The target is a bacterial DUF493 domain-containing protein.

Target sequence: MGGLPQQSWWDRFQELLDDQNEWPAEYLFKFIAPSSEREALRAVFGHYPVTIRESRKGNYISLTARMEVQSSDEIIAIYKAAARVRGVIAL

Starting minibinder sequence: QPERVKYRVTARDADGDIIDSFYRVQFEKWANLSEEQKLEVMSGNRFNPSGLDGDTIRVEKVQ

Folding the sequences together gives this model.
């Protein structure tokens, strides 16, 4: 693992999420990962419906999920799980 | 009620080709953060700073 951000960063991000939203809310997840990590990234969302697009050259995928979430904790958990995927970028 | 701000996010590969481009909406209270704080929170690179082959993905945000 390339390392998760420090806990203080997660706390600040969670504060922003709570300040920006009232729960429950629809949250847009967008991730880019190498095509080789497609299955690892997909697994973060379990059976939840996602859209996966390949880049023109096929080197990357973009995963999109629009989820109704009950709290910022759910969002943070997904970002932490996605961060374990090698080369992932959250947008 | 807090006002929301809409901005466009575009991610490109090293050759400049778009990987994805989409809109996000944020509450205006987010605007009270410094530019450095906003970039830190909203930058895709901050979740995985190593990225693919280092720095091959570029992300831009335009309001």
């Amino acid at each position: 693992m390339g390392g998760l951000p420090q806990q203080s960063w997660w706390d600040r991000f969670q504060e922003l999420l709570d300040d920006q939203n009232e729960w429950p809310a629809e949250y847009l997840f967008k991730f880019i990962a190498p095509s080789s990590e497609r299955e690892a990234l997909r697994a973060v969302f379990g059976h939840y419906p996602v859209t996966i697009r390949e880049s023109r050259k096929g080197n990357y995928i973009s995963l999109t999920a629009r989820m109704e979430v009950q709290s910022s904790d759910e969002i943070i958990a997904i970002y932490k799980a996605a961060a374990r995927v090698r080369g992932v970028i959250a947008l | 009620q807090p006002e929301r701000v809409k901005y466009r996010v575009t991610a490109r590969d090293a050759d400049g080709d778009i990987i994805d481009s989409f809109y996000r909406v944020q509450f205006e209270k987010w605007a009270n953060l410094s530019e450095e704080q906003k970039l830190e929170v909203m930058s895709g690179n901050r979740f995985n700073p190593s990225g693919l082959d280092g720095d091959t993905i570029r992300v831009e945000k335009v309001q």

All structures and effects on binding described here are computed predictions that have not been tested by experiment.

## Variant 1

Problem: Does R4L+R24W+F47M+L52V improve the binder's recognition of the target?

Solution: No, predicted recognition worsens greatly. In the starting binder, Arg24 hydrogen-bonds to the backbone of target Leu28 and Leu91, while Phe47 and Leu52 rest against target residues including Tyr79 and Tyr60, respectively. Arg4 has no steady partner. The variant cannot be placed reliably on the target, so the loss of Arg24's bonds is only a possible cause. The start remains the working design.

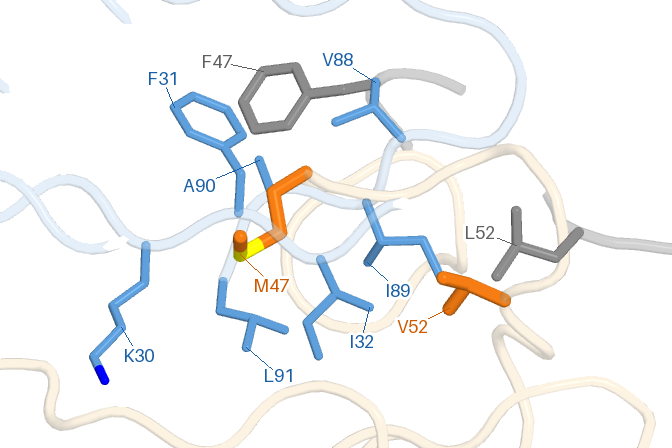
F47M+L52V is overlaid on the earlier pose near target Ile32, Ile89 and Ala90, with old side chains gray, new ones orange and target residues blue. Dashes in these pictures mark polar contacts in a single prediction; a bond that most other predictions lack is treated as absent in the text.

## Variant 2

Problem: State whether W30E+G44A+N48S+G51S is favourable or unfavourable for binding.

Solution: Neither; it looks neutral in the model and is not kept. Binder Glu30 trades tryptophan's packing against target Leu16 and Gln20 for a hydrogen bond to Gln20. Binder Ala44 gains contact with target Trp9, Ser48 loses target Val88, and position 51 stays unengaged. These gains and losses may cancel.

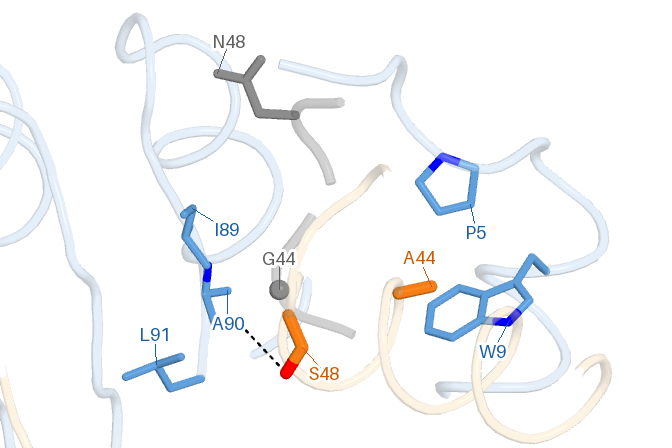
G44A+N48S appears near target Trp9, Ile89 and Ala90, with the old binder overlaid on the new pose.

## Variant 3

Problem: Does D20I push the binder's affinity up or down?

Solution: Sharply down, by prediction. Binder Asp20 forms salt bridges with target Lys30 and Arg53 and a hydrogen bond with target Ser62. Isoleucine can make none of these, and no dependable binding arrangement emerges. This basic patch appears to need an acidic partner.

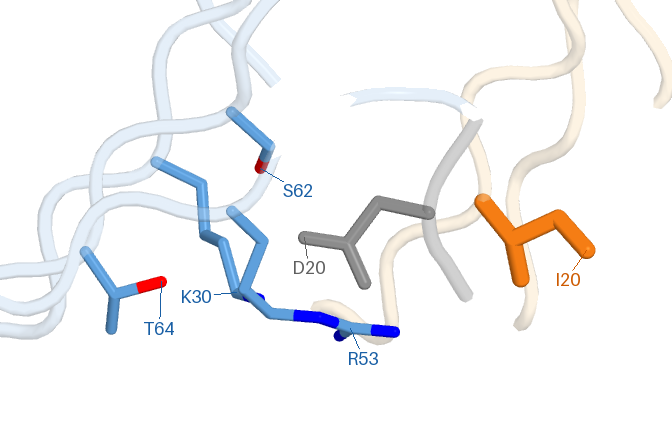
D20I is overlaid on the earlier pose beside target Lys30, Arg53 and Ser62.

## Variant 4

Problem: Does V9R+I19A+F47K+N48V confer improved recognition?

Solution: No, modelled recognition is far poorer, and the binder's placement becomes uncertain. Alanine shortens binder Ile19, which lies against target Ile32 and Tyr60. Charges replace binder Val9 and Phe47, near target Leu91 and Ala90, and valine replaces the asparagine beside target Val88. Lost nonpolar packing is plausible, but no replacement is tested alone.

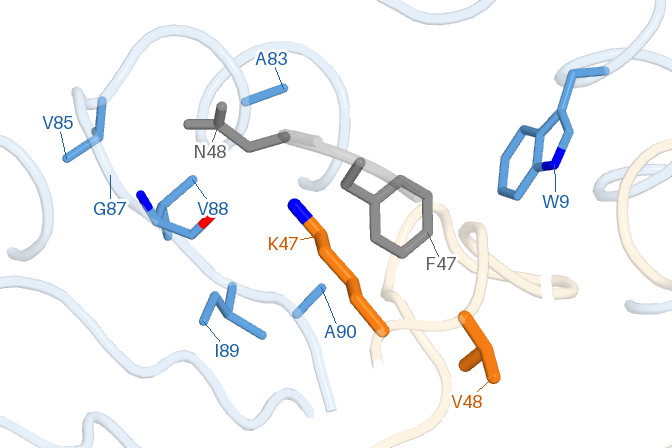
F47K+N48V is overlaid on the earlier pose near target Trp9, Val88 and Ala90.

## Variant 5

Problem: State whether I19F+R24K+K29R+L52M is favourable or unfavourable.

Solution: Strongly unfavourable in the prediction, which yields no trustworthy complex. Each replacement preserves charge or nonpolar character, so shape may matter. Binder Phe19 could crowd target Ile32 and Tyr60, and Lys24 may not reproduce arginine's bonds to the target backbone. The binder's contacts from Lys29 to target Asp19 and from Leu52 to target Pro34 may also suffer.

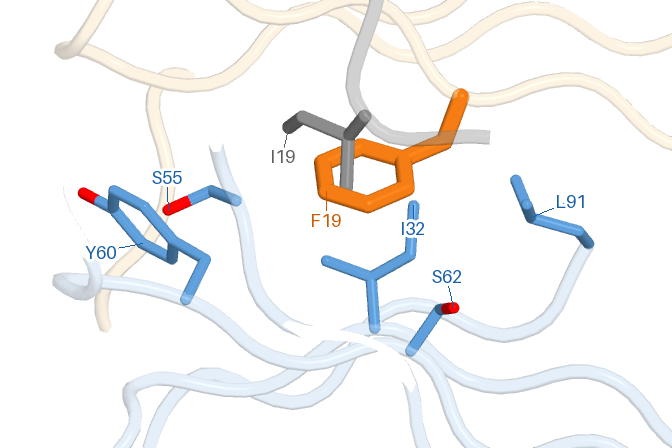
I19F is shown with target Ile32, Ser55 and Tyr60.

## Variant 6

Problem: Would you expect R24I+Q26L+G44E+N48L to move affinity up or down?

Solution: Far down, according to the model. Isoleucine cannot supply the side-chain hydrogen bonds of binder Arg24, and Glu44 puts bulk and charge where glycine skims target Ala90. The leucines replace polar binder residues near target Gln20 and Val88. Without a reliable bound structure, the cause stays open.

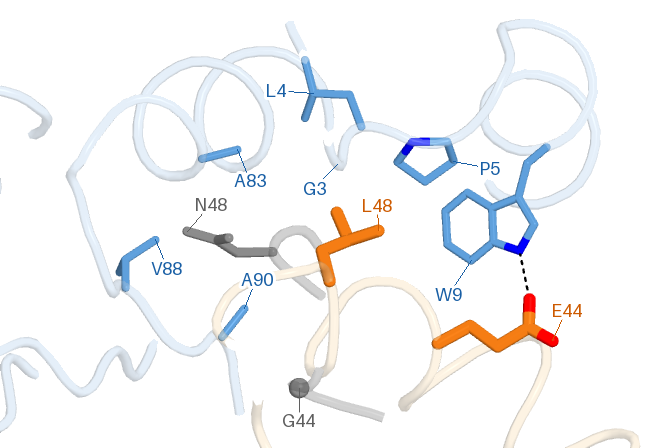
G44E+N48L is shown with target Trp9, Val88 and Ala90.

## Variant 7

Problem: Does R24L+E40D+V41I+N48H improve recognition?

Solution: No, predicted recognition worsens, and the start is still the working design. Binder Arg24 is again removed, along with Glu40, which pairs with target Arg12, Val41, which meets target Phe13 and Leu16, and Asn48, beside target Val88. The new contacts cannot be established, although the repeated losses cast suspicion on replacing Arg24.

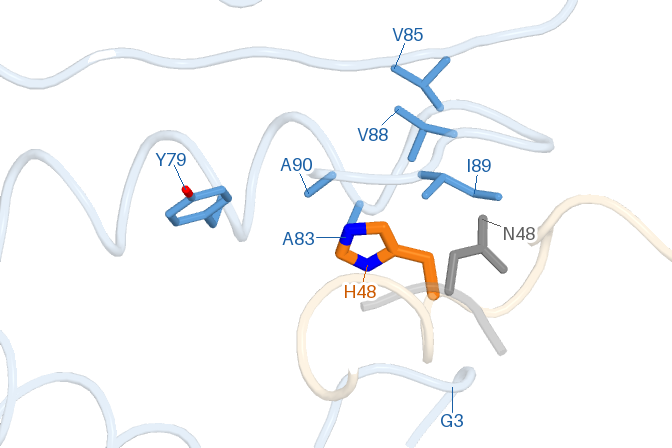
N48H is shown with target Tyr79, Val88 and Ile89.

## Variant 8

Problem: State whether Q26L+F27L is favourable or unfavourable for binding.

Solution: Favourable, by prediction, and it becomes the working design. Binder Gln26 only grazes target Gln20, whereas Leu26 settles against target Leu16, a natural nonpolar match. Binder Leu27 retains phenylalanine's contact with target Gln20, adds a backbone hydrogen bond to it and reaches target Asp19. Binder Arg4 and Val25 also gain hydrogen bonds to that glutamine. The pair may seat the binder's strand better against the target helix, though neither leucine can be credited alone.

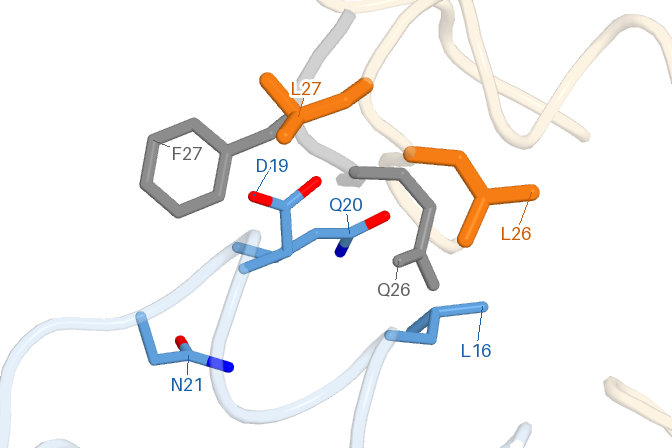
Q26L+F27L is shown with target Leu16, Asp19 and Gln20.

## Variant 9

Problem: In your view, does F22Y+L26N push affinity up or down?

Solution: Predicted affinity drops steeply. Binder Tyr22 keeps phenylalanine's contacts with target Leu28, Lys30 and Leu91, but polar Asn26 lets go of target Leu16. Binder Arg4 and Arg24 also lose their bonds to the backbone of target Gln20 and Leu28, respectively. Either the added hydroxyl or the missing leucine could unsettle the strand.

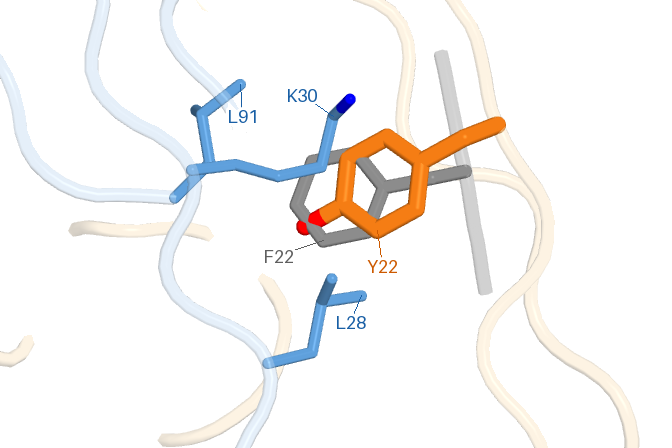
F22Y is shown with target Leu28, Lys30 and Leu91.

## Variant 10

Problem: Does E40V confer improved recognition?

Solution: No; computed recognition is essentially unaffected, and Glu40 stays. This binder helix residue lies against target Trp9 and hydrogen-bonds to it, while valine only brushes it. The binder shifts, with Ile57 taking over from Val59 against target Leu91, which may compensate.

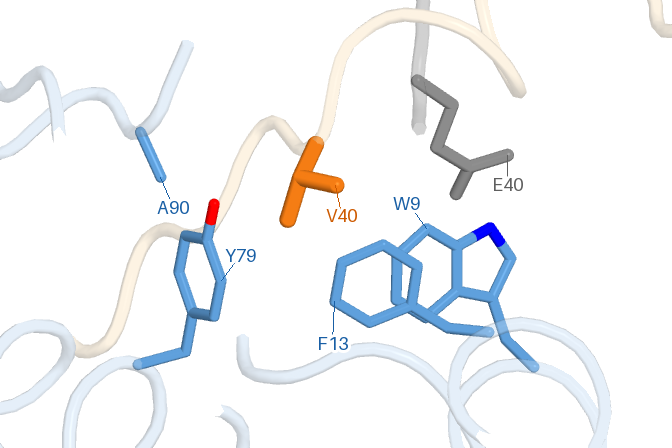
E40V appears near target Trp9, Phe13 and Ala90, with the old binder overlaid on the new pose.

## Variant 11

Problem: State whether R24H+L52R is favourable or unfavourable.

Solution: Highly unfavourable in the model. Binder His24 loses the bonds to the backbone of target Leu28 and Leu91, and Arg52 gives up leucine's packing against target Pro34 and Tyr60. Neither finds a lasting partner. Histidine probably lacks arginine's reach, though both replacements may contribute.

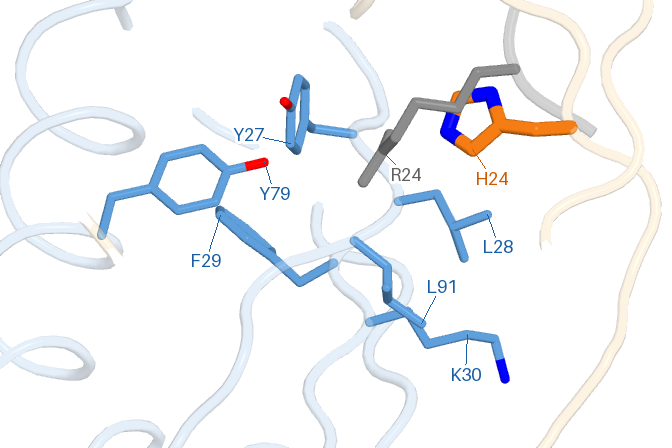
R24H is shown with target Leu28, Phe29 and Leu91.

## Variant 12

Problem: Which way does W30Y push affinity, up or down?

Solution: Up, by a large predicted margin, making this the working design. Binder Tyr30 keeps tryptophan's packing against target Leu16 and Gln20 and its hydrogen bond to target Asp19, while releasing target Arg12 and Glu15. Elsewhere, binder Met42 gains a backbone hydrogen bond to target Tyr27, and binder Ser43 engages target Tyr79 and Ala90. The smaller ring may let these residues settle closer, although some contacts lapse, including that of binder Leu26 with target Leu16.

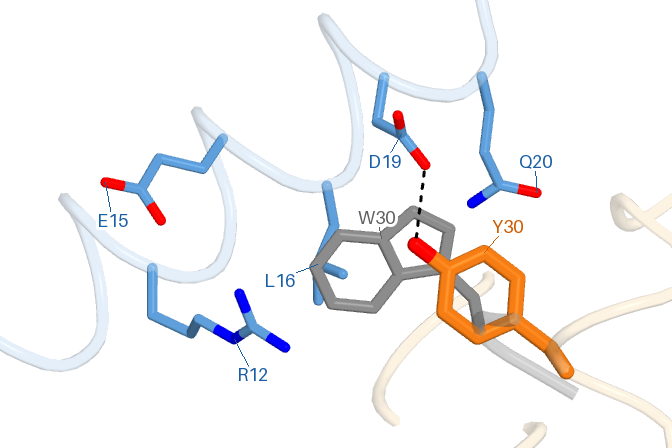
W30Y is shown with target Leu16, Asp19 and Gln20.

## Variant 13

Problem: Does D13Y improve recognition of the target?

Solution: No, recognition is expected to worsen greatly. Binder Tyr13 reaches target Ile32, Ser55, Tyr60 and Ser62, but the salt bridges from binder Asp13, Asp15 and Asp17 to target Lys57 all disappear. Binder Ile19 also loses target Ile32. The new packing apparently cannot repay the disruption of this acidic loop.

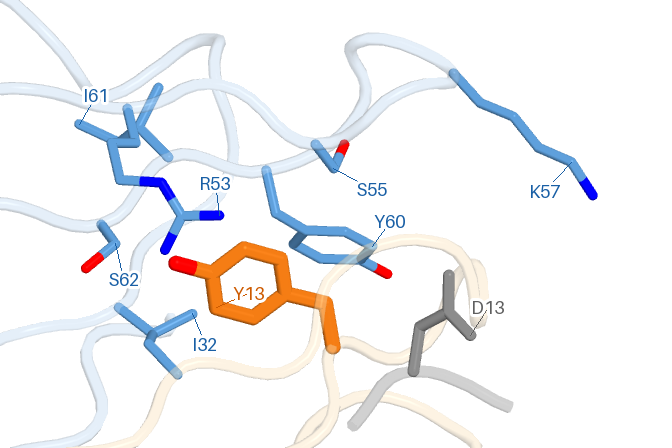
D13Y is shown with target Ile32, Lys57 and Tyr60.

## Variant 14

Problem: State whether D20E+S43V+N45W+R46V is favourable or unfavourable.

Solution: Very unfavourable, as modelled. Binder Glu20 preserves aspartate's bonds and adds a salt bridge to target Arg53. However, binder Val43 and Trp45 lose the hydrogen bonds that serine and asparagine make to the backbone of target Ala90, and Val46 meets target Pro5 instead of Trp9. The loop replacements are the likelier cause, since they remove polar groups suited to exposed backbone.

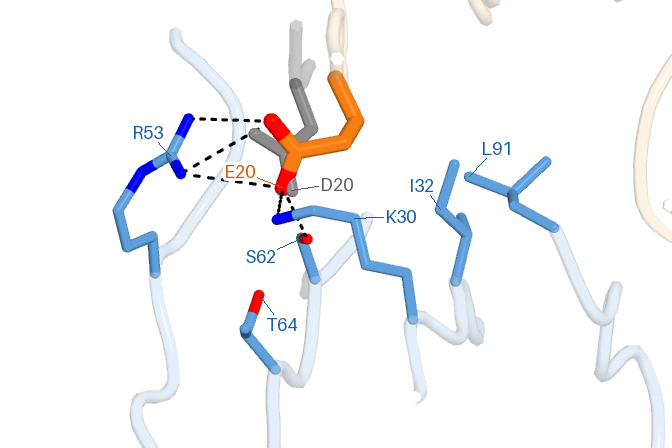
D20E is shown with target Lys30, Arg53 and Ser62.

## Variant 15

Problem: Do you expect L26F+L27R+Y30S+D55I to send affinity up or down?

Solution: Down, in the prediction. Binder Ser30 loses tyrosine's hold on target Leu16 and its bond to target Asp19, which also slips from binder positions 27 and 29. Binder Phe26 gains packing against target Leu16, as Ile55 does against target Ile89. The losses along the target helix may outweigh such gains.

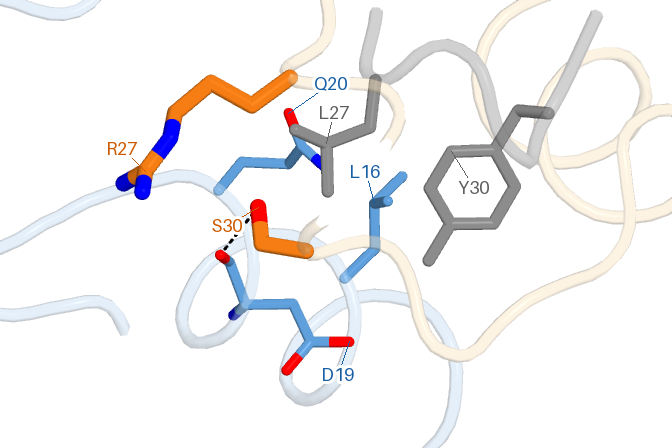
L27R+Y30S is shown with target Leu16, Asp19 and Gln20.

## Variant 16

Problem: Does D20E+F47R+L52F+D55I confer improved recognition?

Solution: Yes, predicted recognition improves, and this becomes the working design. Binder Glu20 adds a salt bridge to target Arg53 and contact with target Leu91. Binder Ile55 exchanges a hydrogen bond to target Tyr60 for nonpolar packing against Tyr60 and Ile89. Binder Arg47 replaces a now unengaged phenylalanine and only skims target Ile89, while Phe52 loses leucine's contact there. The contacts point to positions 20 and 55 without isolating either.

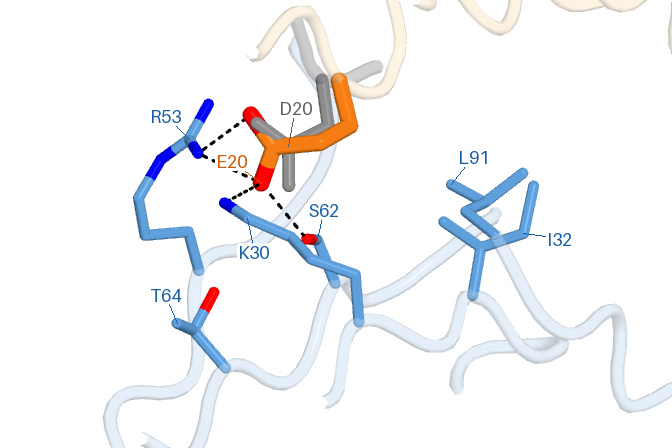
D20E is shown with target Lys30, Arg53 and Leu91.

## Variant 17

Problem: State whether E20D is favourable or unfavourable for binding.

Solution: Neither; it is predicted to be neutral, and Glu20 stays. Binder Asp20 loses target Leu91 but retains the bonds to target Lys30, Arg53 and Ser62. Charge seems to matter more than length here, so the preceding gain probably comes from among the other three replacements.

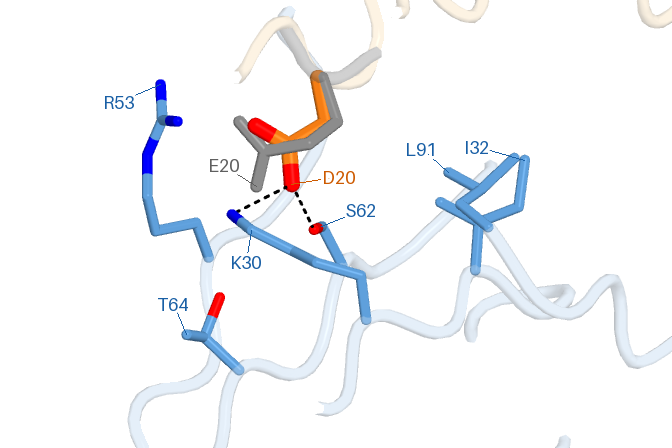
E20D is shown with target Lys30, Arg53 and Ser62.

## What the target wants

The best design is variant 16, which carries D20E+Q26L+F27L+W30Y+F47R+L52F+D55I and is predicted to bind far better than the start.

Final sequence: QPERVKYRVTARDADGDIIESFYRVLLEKYANLSEEQKLEVMSGNRRNPSGFDGITIRVEKVQ

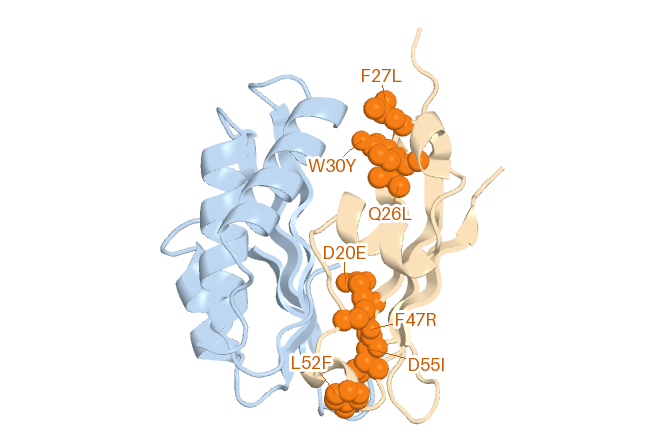
The final complex shows the target in pale blue and the binder in pale orange, with side chains that differ from the start as orange spheres.

The predictions favour acidic binder residues opposite the target's basic ones: aspartate or glutamate at 20 for target Lys30 and Arg53, and aspartates at 13, 15 and 17 in the loop facing target Arg56 and Lys57. They also favour keeping binder Ile19 and Phe22 against the target's sheet and Arg24 bonded to its backbone, although that evidence comes from combined replacements.

Along the target helix bearing Leu16, Asp19 and Gln20, the models prefer the binder's leucine pair at 26 and 27 and, most clearly, tyrosine at 30. Small polar binder residues at 43 and 45 suit the backbone of target Ala90, and isoleucine at 55 plausibly suits target Tyr60 and Ile89.

The predictions argue against a nonpolar residue at binder position 20, tyrosine at 13, replacing Arg24, or stripping the polar side chains from positions 43, 45 and 46. Extra packing appears to be a poor trade when it costs these salt bridges and hydrogen bonds.